# Substitutions in a minibinder against a HicA family toxin

The target is a type II toxin-antitoxin system HicA family toxin from Burkholderiales.

Target sequence: MSRNLLHKSKLDAFKAWLDQAGIEHRPPRGEFQVLQVKTKNGQWQCVFDRLDAQEHYTVAWSLESIVRAYIRERGTKSGGGGNV

Starting binder sequence: HNGDEMTKKELKAFKKFMMATYVELREAGRPLKEIMGEKAAMGIIFILIYREGLKVFPGLSKKAIRREVKRFVKDMVLDEEDSQMFINLIDKQ

A model of the two together, with the target as the first chain:
Amino acid sequence: MSRNLLHKSKLDAFKAWLDQAGIEHRPPRGEFQVLQVKTKNGQWQCVFDRLDAQEHYTVAWSLESIVRAYIRERGTKSGGGGNV
Amino acid sequence: HNGDEMTKKELKAFKKFMMATYVELREAGRPLKEIMGEKAAMGIIFILIYREGLKVFPGLSKKAIRREVKRFVKDMVLDEEDSQMFINLIDKQ
Repeated sequence: MSRNLLHKSKLDAFKAWLDQAGIEHRPPRGEFQVLQVKTKNGQWQCVFDRLDAQEHYTVAWSLESIVRAYIRERGTKSGGGGNV
Repeated sequence: HNGDEMTKKELKAFKKFMMATYVELREAGRPLKEIMGEKAAMGIIFILIYREGLKVFPGLSKKAIRREVKRFVKDMVLDEEDSQMFINLIDKQ
């Protein structure tokens, strides 16, 4: 569950982290997307708006490892009190 | 604009349906992805969204539902060749 979700309040922080990590991202296309991110394979993949009241975006299967890396790094920098 | 068009309210509801179903089927389909690969699993997901759409929205025309599912595929699948392949699968339904 949480391993493929990104809290909506963290979108800007995630983008900043992508910049620091050297991971390319670009604007969304259409209403179902909130961000496009380039994977290790060089393919562009999406962070999706679930179009519901949920607090988290979901992500393409291939982006899950990138989101997990962000969550892990944020947790360690927060000293164990981390939010996702 | 005839019975093959959705109203704004119907379209909003159908889009929410497609996205909610997509999220659910992706989670349920993780074992299938591992067995048959991502592309084949995604094809099944889009076909199921179409078929469930016909069941959940019996008042919408088959043509209108097919059109919106194809638009959904174009938005969800950035690779043009893969997107067209999935669109062709929906057209065969």

All structures and binding effects here are computed, not measured.

## 1. Lys33→Leu/Val77→Ala

The modeled complex suggests that Lys33→Leu/Val77→Ala loosens binding versus the starting design, which stays the baseline. In binder helix 1, Leu33 meets target Trp61 as lysine does, while the loop residue Ala77 turns a glancing contact with target Arg29 into a backbone hydrogen bond. However, binder Met42 leaves Trp61 and binder Leu78 leaves target Gln36, which may outweigh that gain.

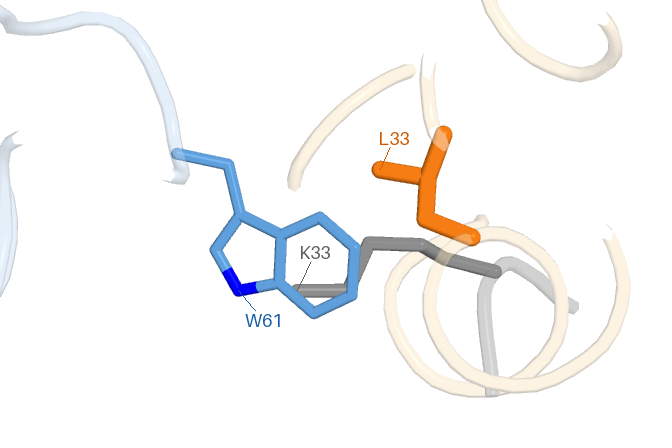
Lys33→Leu beside target Trp61, with the old side chain gray, the new one orange and the target residue blue. Each close-up shows one of several predicted models, with close polar atoms joined by dashes; the description keeps to bonds found in a majority of the models.

## 2. Val23→Ile/Arg30→Tyr

Relative to the baseline, Val23→Ile/Arg30→Tyr is predicted to give a roughly equivalent binder and is not kept. In helix 1, Ile23 keeps target Arg50 and also reaches Thr58. Tyr30 trades a salt bridge to target Glu64 for a hydrogen bond, removes a positive charge near target Arg3, and rests against Arg3 and Trp61. Binder Tyr22 loses target Phe48, possibly offsetting these gains.

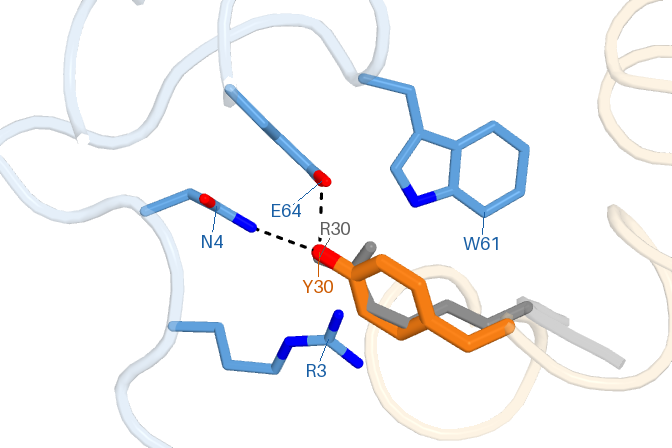
Arg30→Tyr with target Arg3, Asn4, Trp61 and Glu64.

## 3. Arg30→Met/Lys33→Gly

Calculations indicate that Arg30→Met/Lys33→Gly strongly disfavors complex formation, so the baseline stands. Met30 gives up the salt bridge to target Glu64 and only grazes Trp61, while Gly33 has no side chain to cover that ring. Binder Tyr22 and Met42 also lose target Phe48 and Trp61, respectively. Glycine's flexibility may further weaken helix 1.

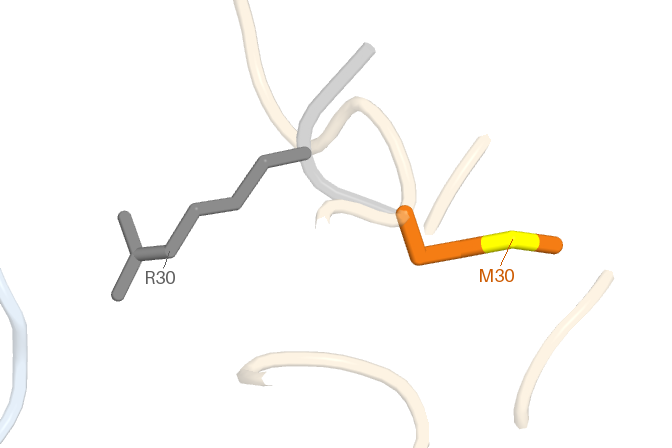
Arg30→Met, with the old binder overlaid on the new pose.

## 4. Phe72→Trp

In the model, Phe72→Trp leaves binding about unchanged and is not adopted. Either ring at this helix 3 position lies against target Phe32, so the larger one finds no new partner. Elsewhere, binder Lys16 and Val23 pick up target Leu51 and Thr58, while binder Tyr22 loses target Phe48.

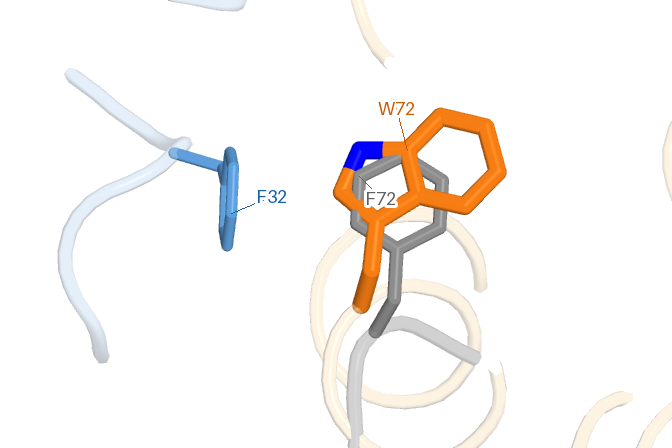
Phe72→Trp beside target Phe32.

## 5. Lys15→Phe/Phe72→Leu

Lys15→Phe/Phe72→Leu is predicted to make a poorer binder than the baseline and is dropped. Phe15 in helix 1 still touches target Glu31 and Phe32, but cannot form lysine's salt bridge to Glu31. Leu72 stays against Phe32. The missing charge pair is a plausible cause, although losing the aromatic ring at binder position 72 could contribute.

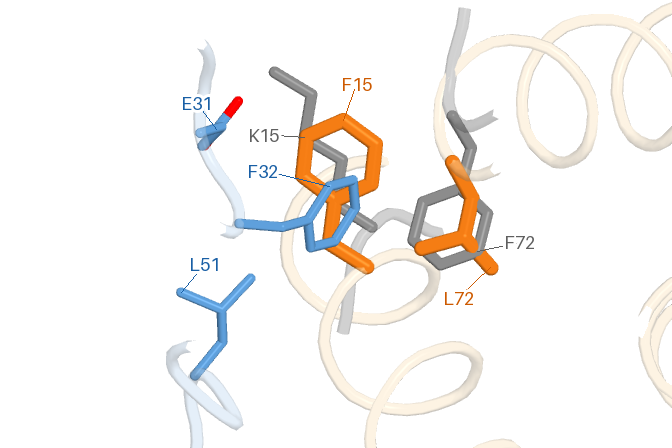
Lys15→Phe/Phe72→Leu with target Glu31, Phe32 and Leu51.

## 6. Leu78→Glu/Asp79→Asn

The calculations indicate that Leu78→Glu/Asp79→Asn favors complex formation, and this mutant becomes the baseline. In the binder loop, Leu78 offers only packing, against target Gln36, Trp44, Gln45 and Cys46. Glu78 retains most of that and adds salt bridges to target Arg26 and Arg29, plus hydrogen bonds to Gln33 and Gln36. Binder Asp75 also gains hydrogen bonds to the target backbone at Glu31 and Phe32.

A carboxylate seems well suited to this basic, polar patch. Asn79 makes no lasting target contact, but its share cannot be separated.

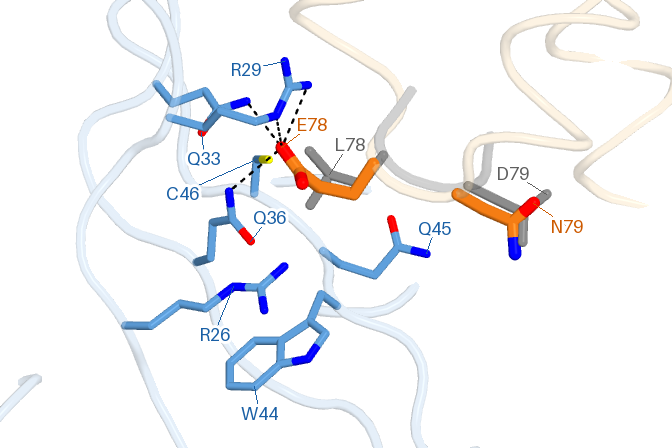
Leu78→Glu/Asp79→Asn with target Arg26, Arg29, Gln33, Gln36, Trp44, Gln45 and Cys46.

## 7. Glu38→Tyr/Glu78→Val

The modeled complex suggests that Glu38→Tyr/Glu78→Val makes little difference to binding, so the baseline is retained. Tyr38 in helix 2 touches target Trp61, as glutamate does. Val78 keeps target Gln36 and Trp44 but loses the salt bridges and hydrogen bonds. The contacts do not explain this tolerance: Tyr38 may compensate, or those polar bonds may be worth less than they appear.

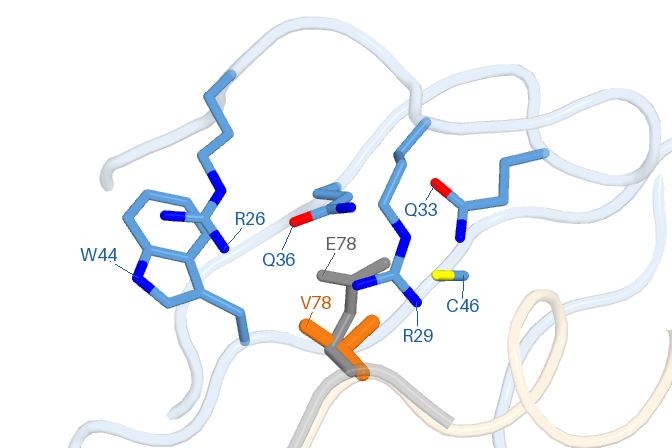
Glu78→Val with target Arg26, Arg29, Gln33, Gln36, Trp44 and Cys46.

## 8. Met42→Leu/Ile45→Ala

Met42→Leu/Ile45→Ala is expected to bind about as well as the baseline and is not carried forward. In helix 2, Leu42 preserves the contact with target Trp61, whereas the short Ala45 loses it. Other binder side chains surround that ring, which may make Ile45 dispensable.

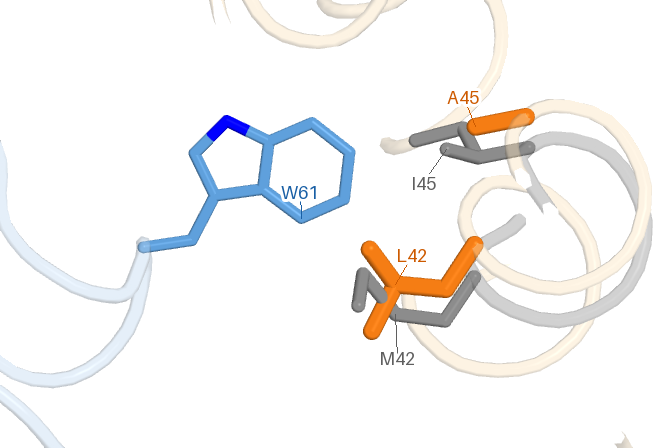
Met42→Leu/Ile45→Ala beside target Trp61.

## 9. Ala41→Pro/Phe72→Tyr

By calculation, Ala41→Pro/Phe72→Tyr strongly disfavors the complex and is discarded. In the baseline, Ala41 touches target Trp61 and Phe72 touches target Phe32. The mutant cannot be placed reliably, so its contacts are unknown. Proline lacks the amide hydrogen a helix needs and may distort helix 2, but tyrosine's added hydroxyl cannot be ruled out.

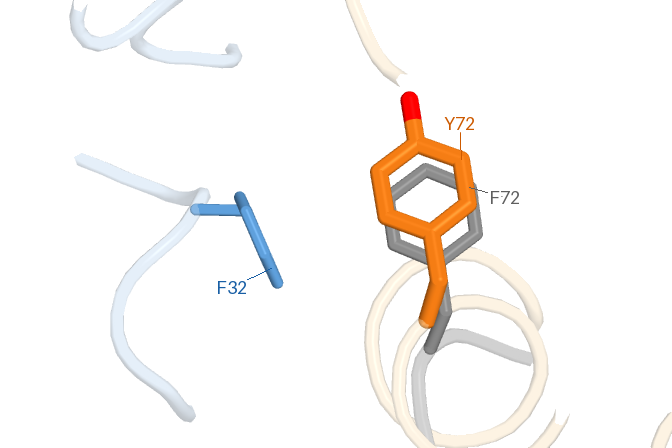
Phe72→Tyr with target Phe32.

## 10. Lys15→Tyr/Met76→Ile

Modeling suggests that Lys15→Tyr/Met76→Ile greatly loosens binding, and the baseline stays. Tyr15 remains against target Glu31 and Phe32 without the salt bridge. In helix 3, Ile76 keeps target Phe48 but loses Phe32, and binder Asp75 and Glu78 lose their hydrogen bonds to target Gln33. Both the lost charge and a poorly fitting branched side chain could be responsible.

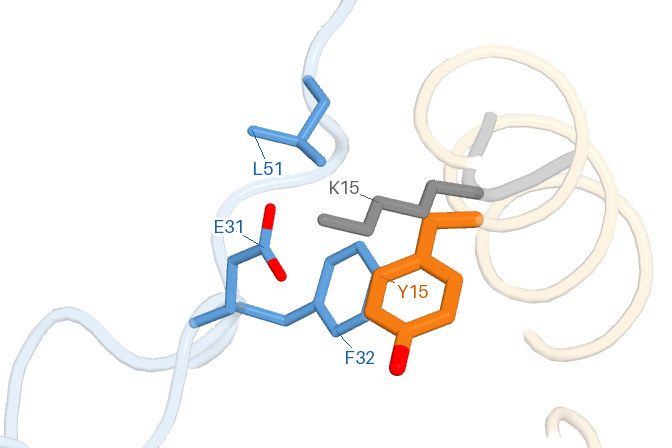
Lys15→Tyr with target Glu31, Phe32 and Leu51.

## 11. Arg30→Met/Met76→Trp

Relative to the baseline, Arg30→Met/Met76→Trp gives a much poorer predicted binder and is rejected. No trustworthy arrangement of the complex emerges, so any explanation rests on chemistry. Methionine cannot replace arginine's salt bridge to target Glu64, and tryptophan may be too bulky where binder Met76 meets target Phe32 and Phe48.

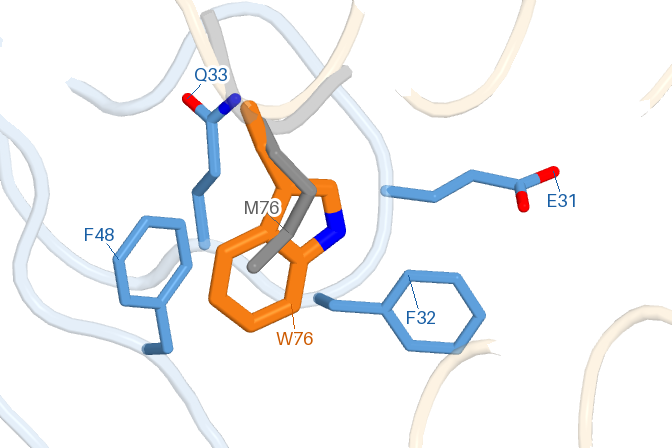
Met76→Trp with target Glu31, Phe32, Gln33 and Phe48.

## 12. Met76→Trp/Glu78→Gln

Calculations indicate that Met76→Trp/Glu78→Gln disfavors complex formation, so neither substitution is kept. Trp76 touches target Phe48 but no longer Phe32. Neutral Gln78 still hydrogen bonds to target Gln36, yet loses the salt bridges and the bond to Gln33. Binder Lys74 also loses its backbone hydrogen bond to target Arg29. Either added bulk or lost charge could explain the decline.

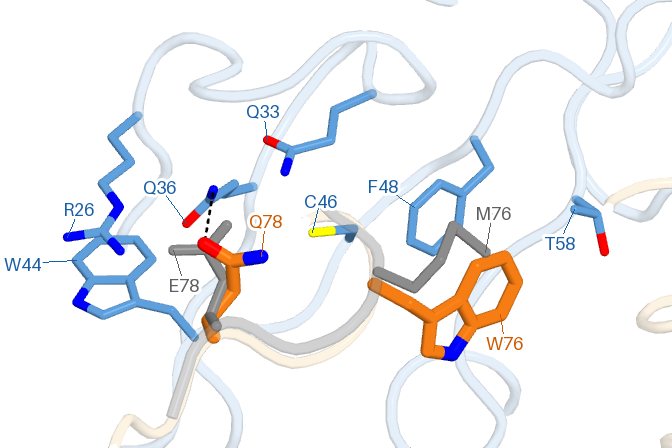
Met76→Trp/Glu78→Gln with target Arg26, Gln33, Gln36, Trp44, Cys46, Phe48 and Thr58.

## 13. Arg30→Tyr

The modeled complex suggests that Arg30→Tyr alone tightens binding, making it the new baseline. The salt bridge to target Glu64 becomes a hydrogen bond, and the ring settles against Trp61 and Glu64, although binder Glu78 loses some packing with target Arg29. Adding ring contact while keeping a polar link probably explains the gain. In mutant 2, Val23→Ile or the different background may mask this benefit.

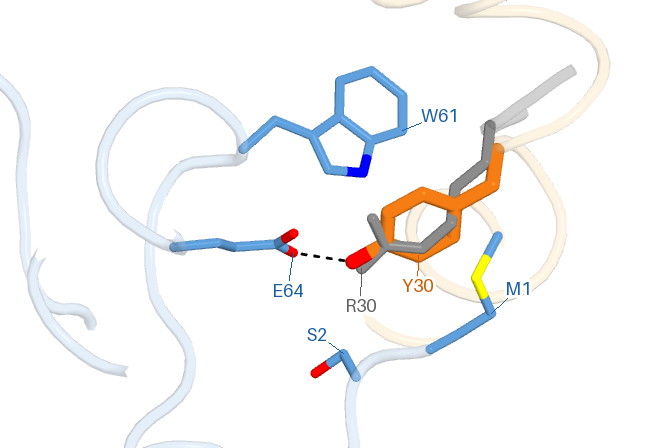
Arg30→Tyr with target Met1, Ser2, Trp61 and Glu64.

## 14. Lys15→His/Met42→Phe

Lys15→His/Met42→Phe is predicted to make a far poorer binder than the baseline and is set aside. His15 keeps target Phe32 but offers Glu31 a hydrogen bond in place of a salt bridge. Phe42 still meets target Trp61. New contacts elsewhere include a salt bridge from binder Asp75 to target Arg29, apparently not enough to compensate. Histidine is mostly uncharged, which again points to position 15, though Phe42's bulk may also matter.

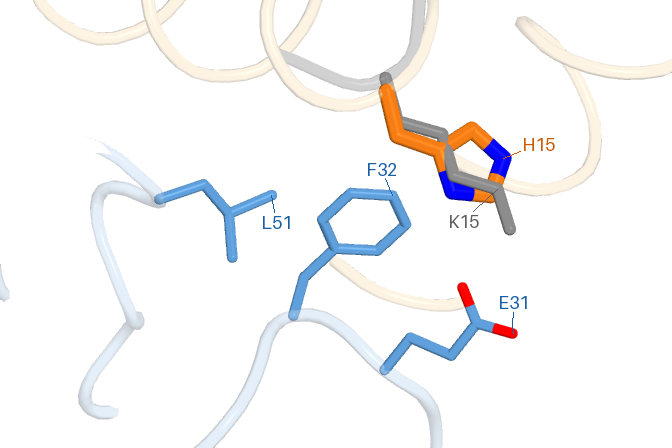
Lys15→His with target Glu31, Phe32 and Leu51.

## 15. Tyr30→Phe/Glu38→Asp

In the calculations, Tyr30→Phe/Glu38→Asp strongly disfavors association, leaving the baseline in place. Phe30 loses both the hydrogen bond to target Glu64 and steady contact with Trp61. Asp38 still touches Trp61, and binder Lys33 gains a salt bridge to Glu64. Tyrosine's hydroxyl may be what holds the ring in place, although aspartate, a poor helix former, could share the blame.

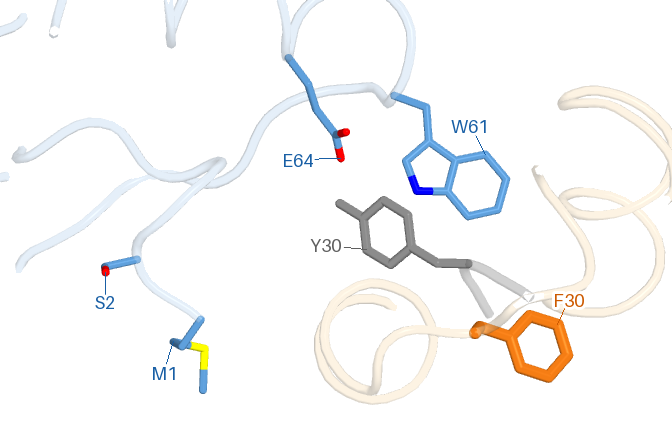
Tyr30→Phe with target Met1, Ser2, Trp61 and Glu64.

## 16. Arg26→Lys/Glu38→Val

The model suggests that Arg26→Lys/Glu38→Val tightens binding, and both substitutions enter the baseline. In binder helix 1, Lys26 keeps arginine's hydrogen bond to the target Val59 backbone, its contact with Trp61 and its salt bridge to Glu64, and now also touches Ala60. Val38 offers Trp61 a nonpolar neighbor in place of an acid, and binder Glu78 regains packing with target Arg29. A snugger fit around Trp61 is plausible, but neither substitution is isolated.

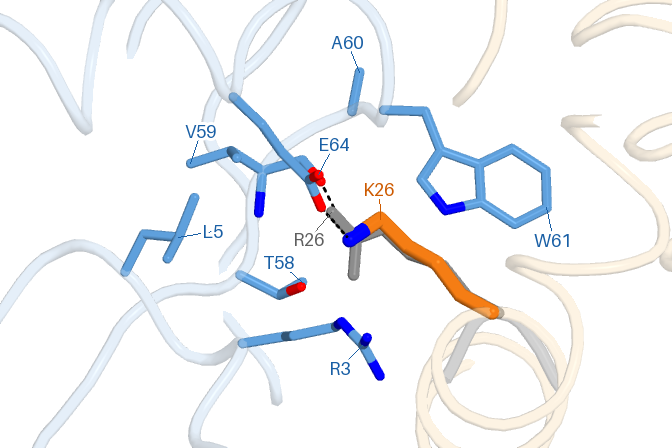
Binder Arg26→Lys with target Arg3, Leu5, Thr58, Val59, Ala60, Trp61 and Glu64.

## 17. Lys74→Gln/Met76→Ala

Lys74→Gln/Met76→Ala yields a binder predicted to roughly match the baseline and is not retained. Gln74 in helix 3 keeps the hydrogen bond to target Arg29, as suits a backbone interaction. Ala76 holds target Phe48 but loses Phe32, while binder Asp75 gains a hydrogen bond to target Gln33. Losing Phe32 contact here thus seems tolerable, so mutants 10 and 12 more likely suffer from side-chain shape or their accompanying substitutions.

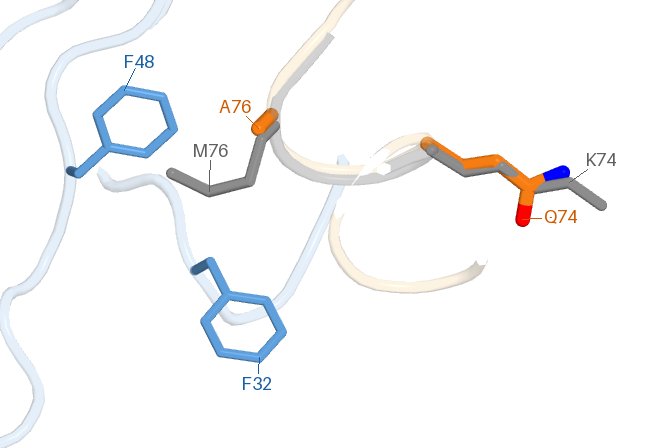
Lys74→Gln/Met76→Ala with target Phe32 and Phe48.

## 18. Lys26→Asn/Glu78→Asp

Calculations indicate that Lys26→Asn/Glu78→Asp strongly disfavors complex formation, and it is not kept. Asn26 hydrogen bonds to target Asn4 and Trp61 but loses Val59, Ala60 and the Glu64 salt bridge. Binder Tyr30 also loses its hydrogen bond to Glu64. Asp78 retains the salt bridges to target Arg26 and Arg29, yet gives up the Gln33 bond and some packing. Shorter reach at either site, or the lost positive charge, may be the cause.

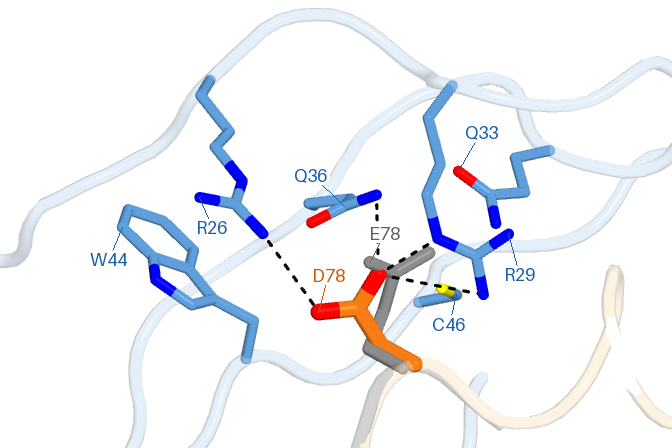
Glu78→Asp with target Arg26, Arg29, Gln33, Gln36, Trp44 and Cys46.

## What this target wants from a binder

The best design is mutant 16, which carries Arg26→Lys/Arg30→Tyr/Glu38→Val/Leu78→Glu/Asp79→Asn. It is predicted to bind far better than the start, and its interface is modeled with confidence.

Final binder sequence: HNGDEMTKKELKAFKKFMMATYVELKEAGYPLKEIMGVKAAMGIIFILIYREGLKVFPGLSKKAIRREVKRFVKDMVENEEDSQMFINLIDKQ

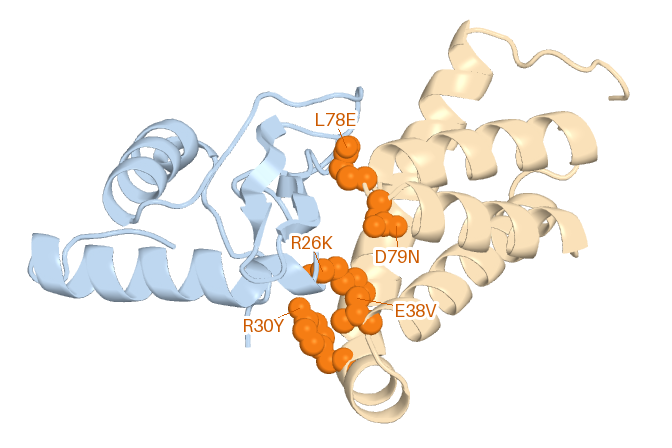
The whole final complex, with the target pale blue, the binder pale orange and side chains that differ from the start as orange spheres.

The predictions favor covering the target's aromatic residues and pairing the charges beside them. Binder positions 26, 30, 33, 38, 41, 42 and 45 surround target Trp61. Tyrosine at 30, with a ring for Trp61 and a hydroxyl for Glu64, has the only individually isolated benefit. A long cationic side chain seems preferred at 26, with lysine alongside Val38 faring best.

Binder Met19, Tyr22, Phe72 and Met76 supply hydrophobic cover for target Phe32 and Phe48. Lysine appears preferred at 15, opposite target Glu31, since every mutant replacing it fares worse, though each carries another substitution. At 78, glutamate suits target Arg26, Arg29, Gln33 and Gln36, although valine is tolerated alongside Tyr38.

On the evidence of paired substitutions, the predictions argue against methionine or phenylalanine at binder position 30, glycine at 33, proline at 41, isoleucine or tryptophan at 76, and asparagine at 26 together with aspartate at 78.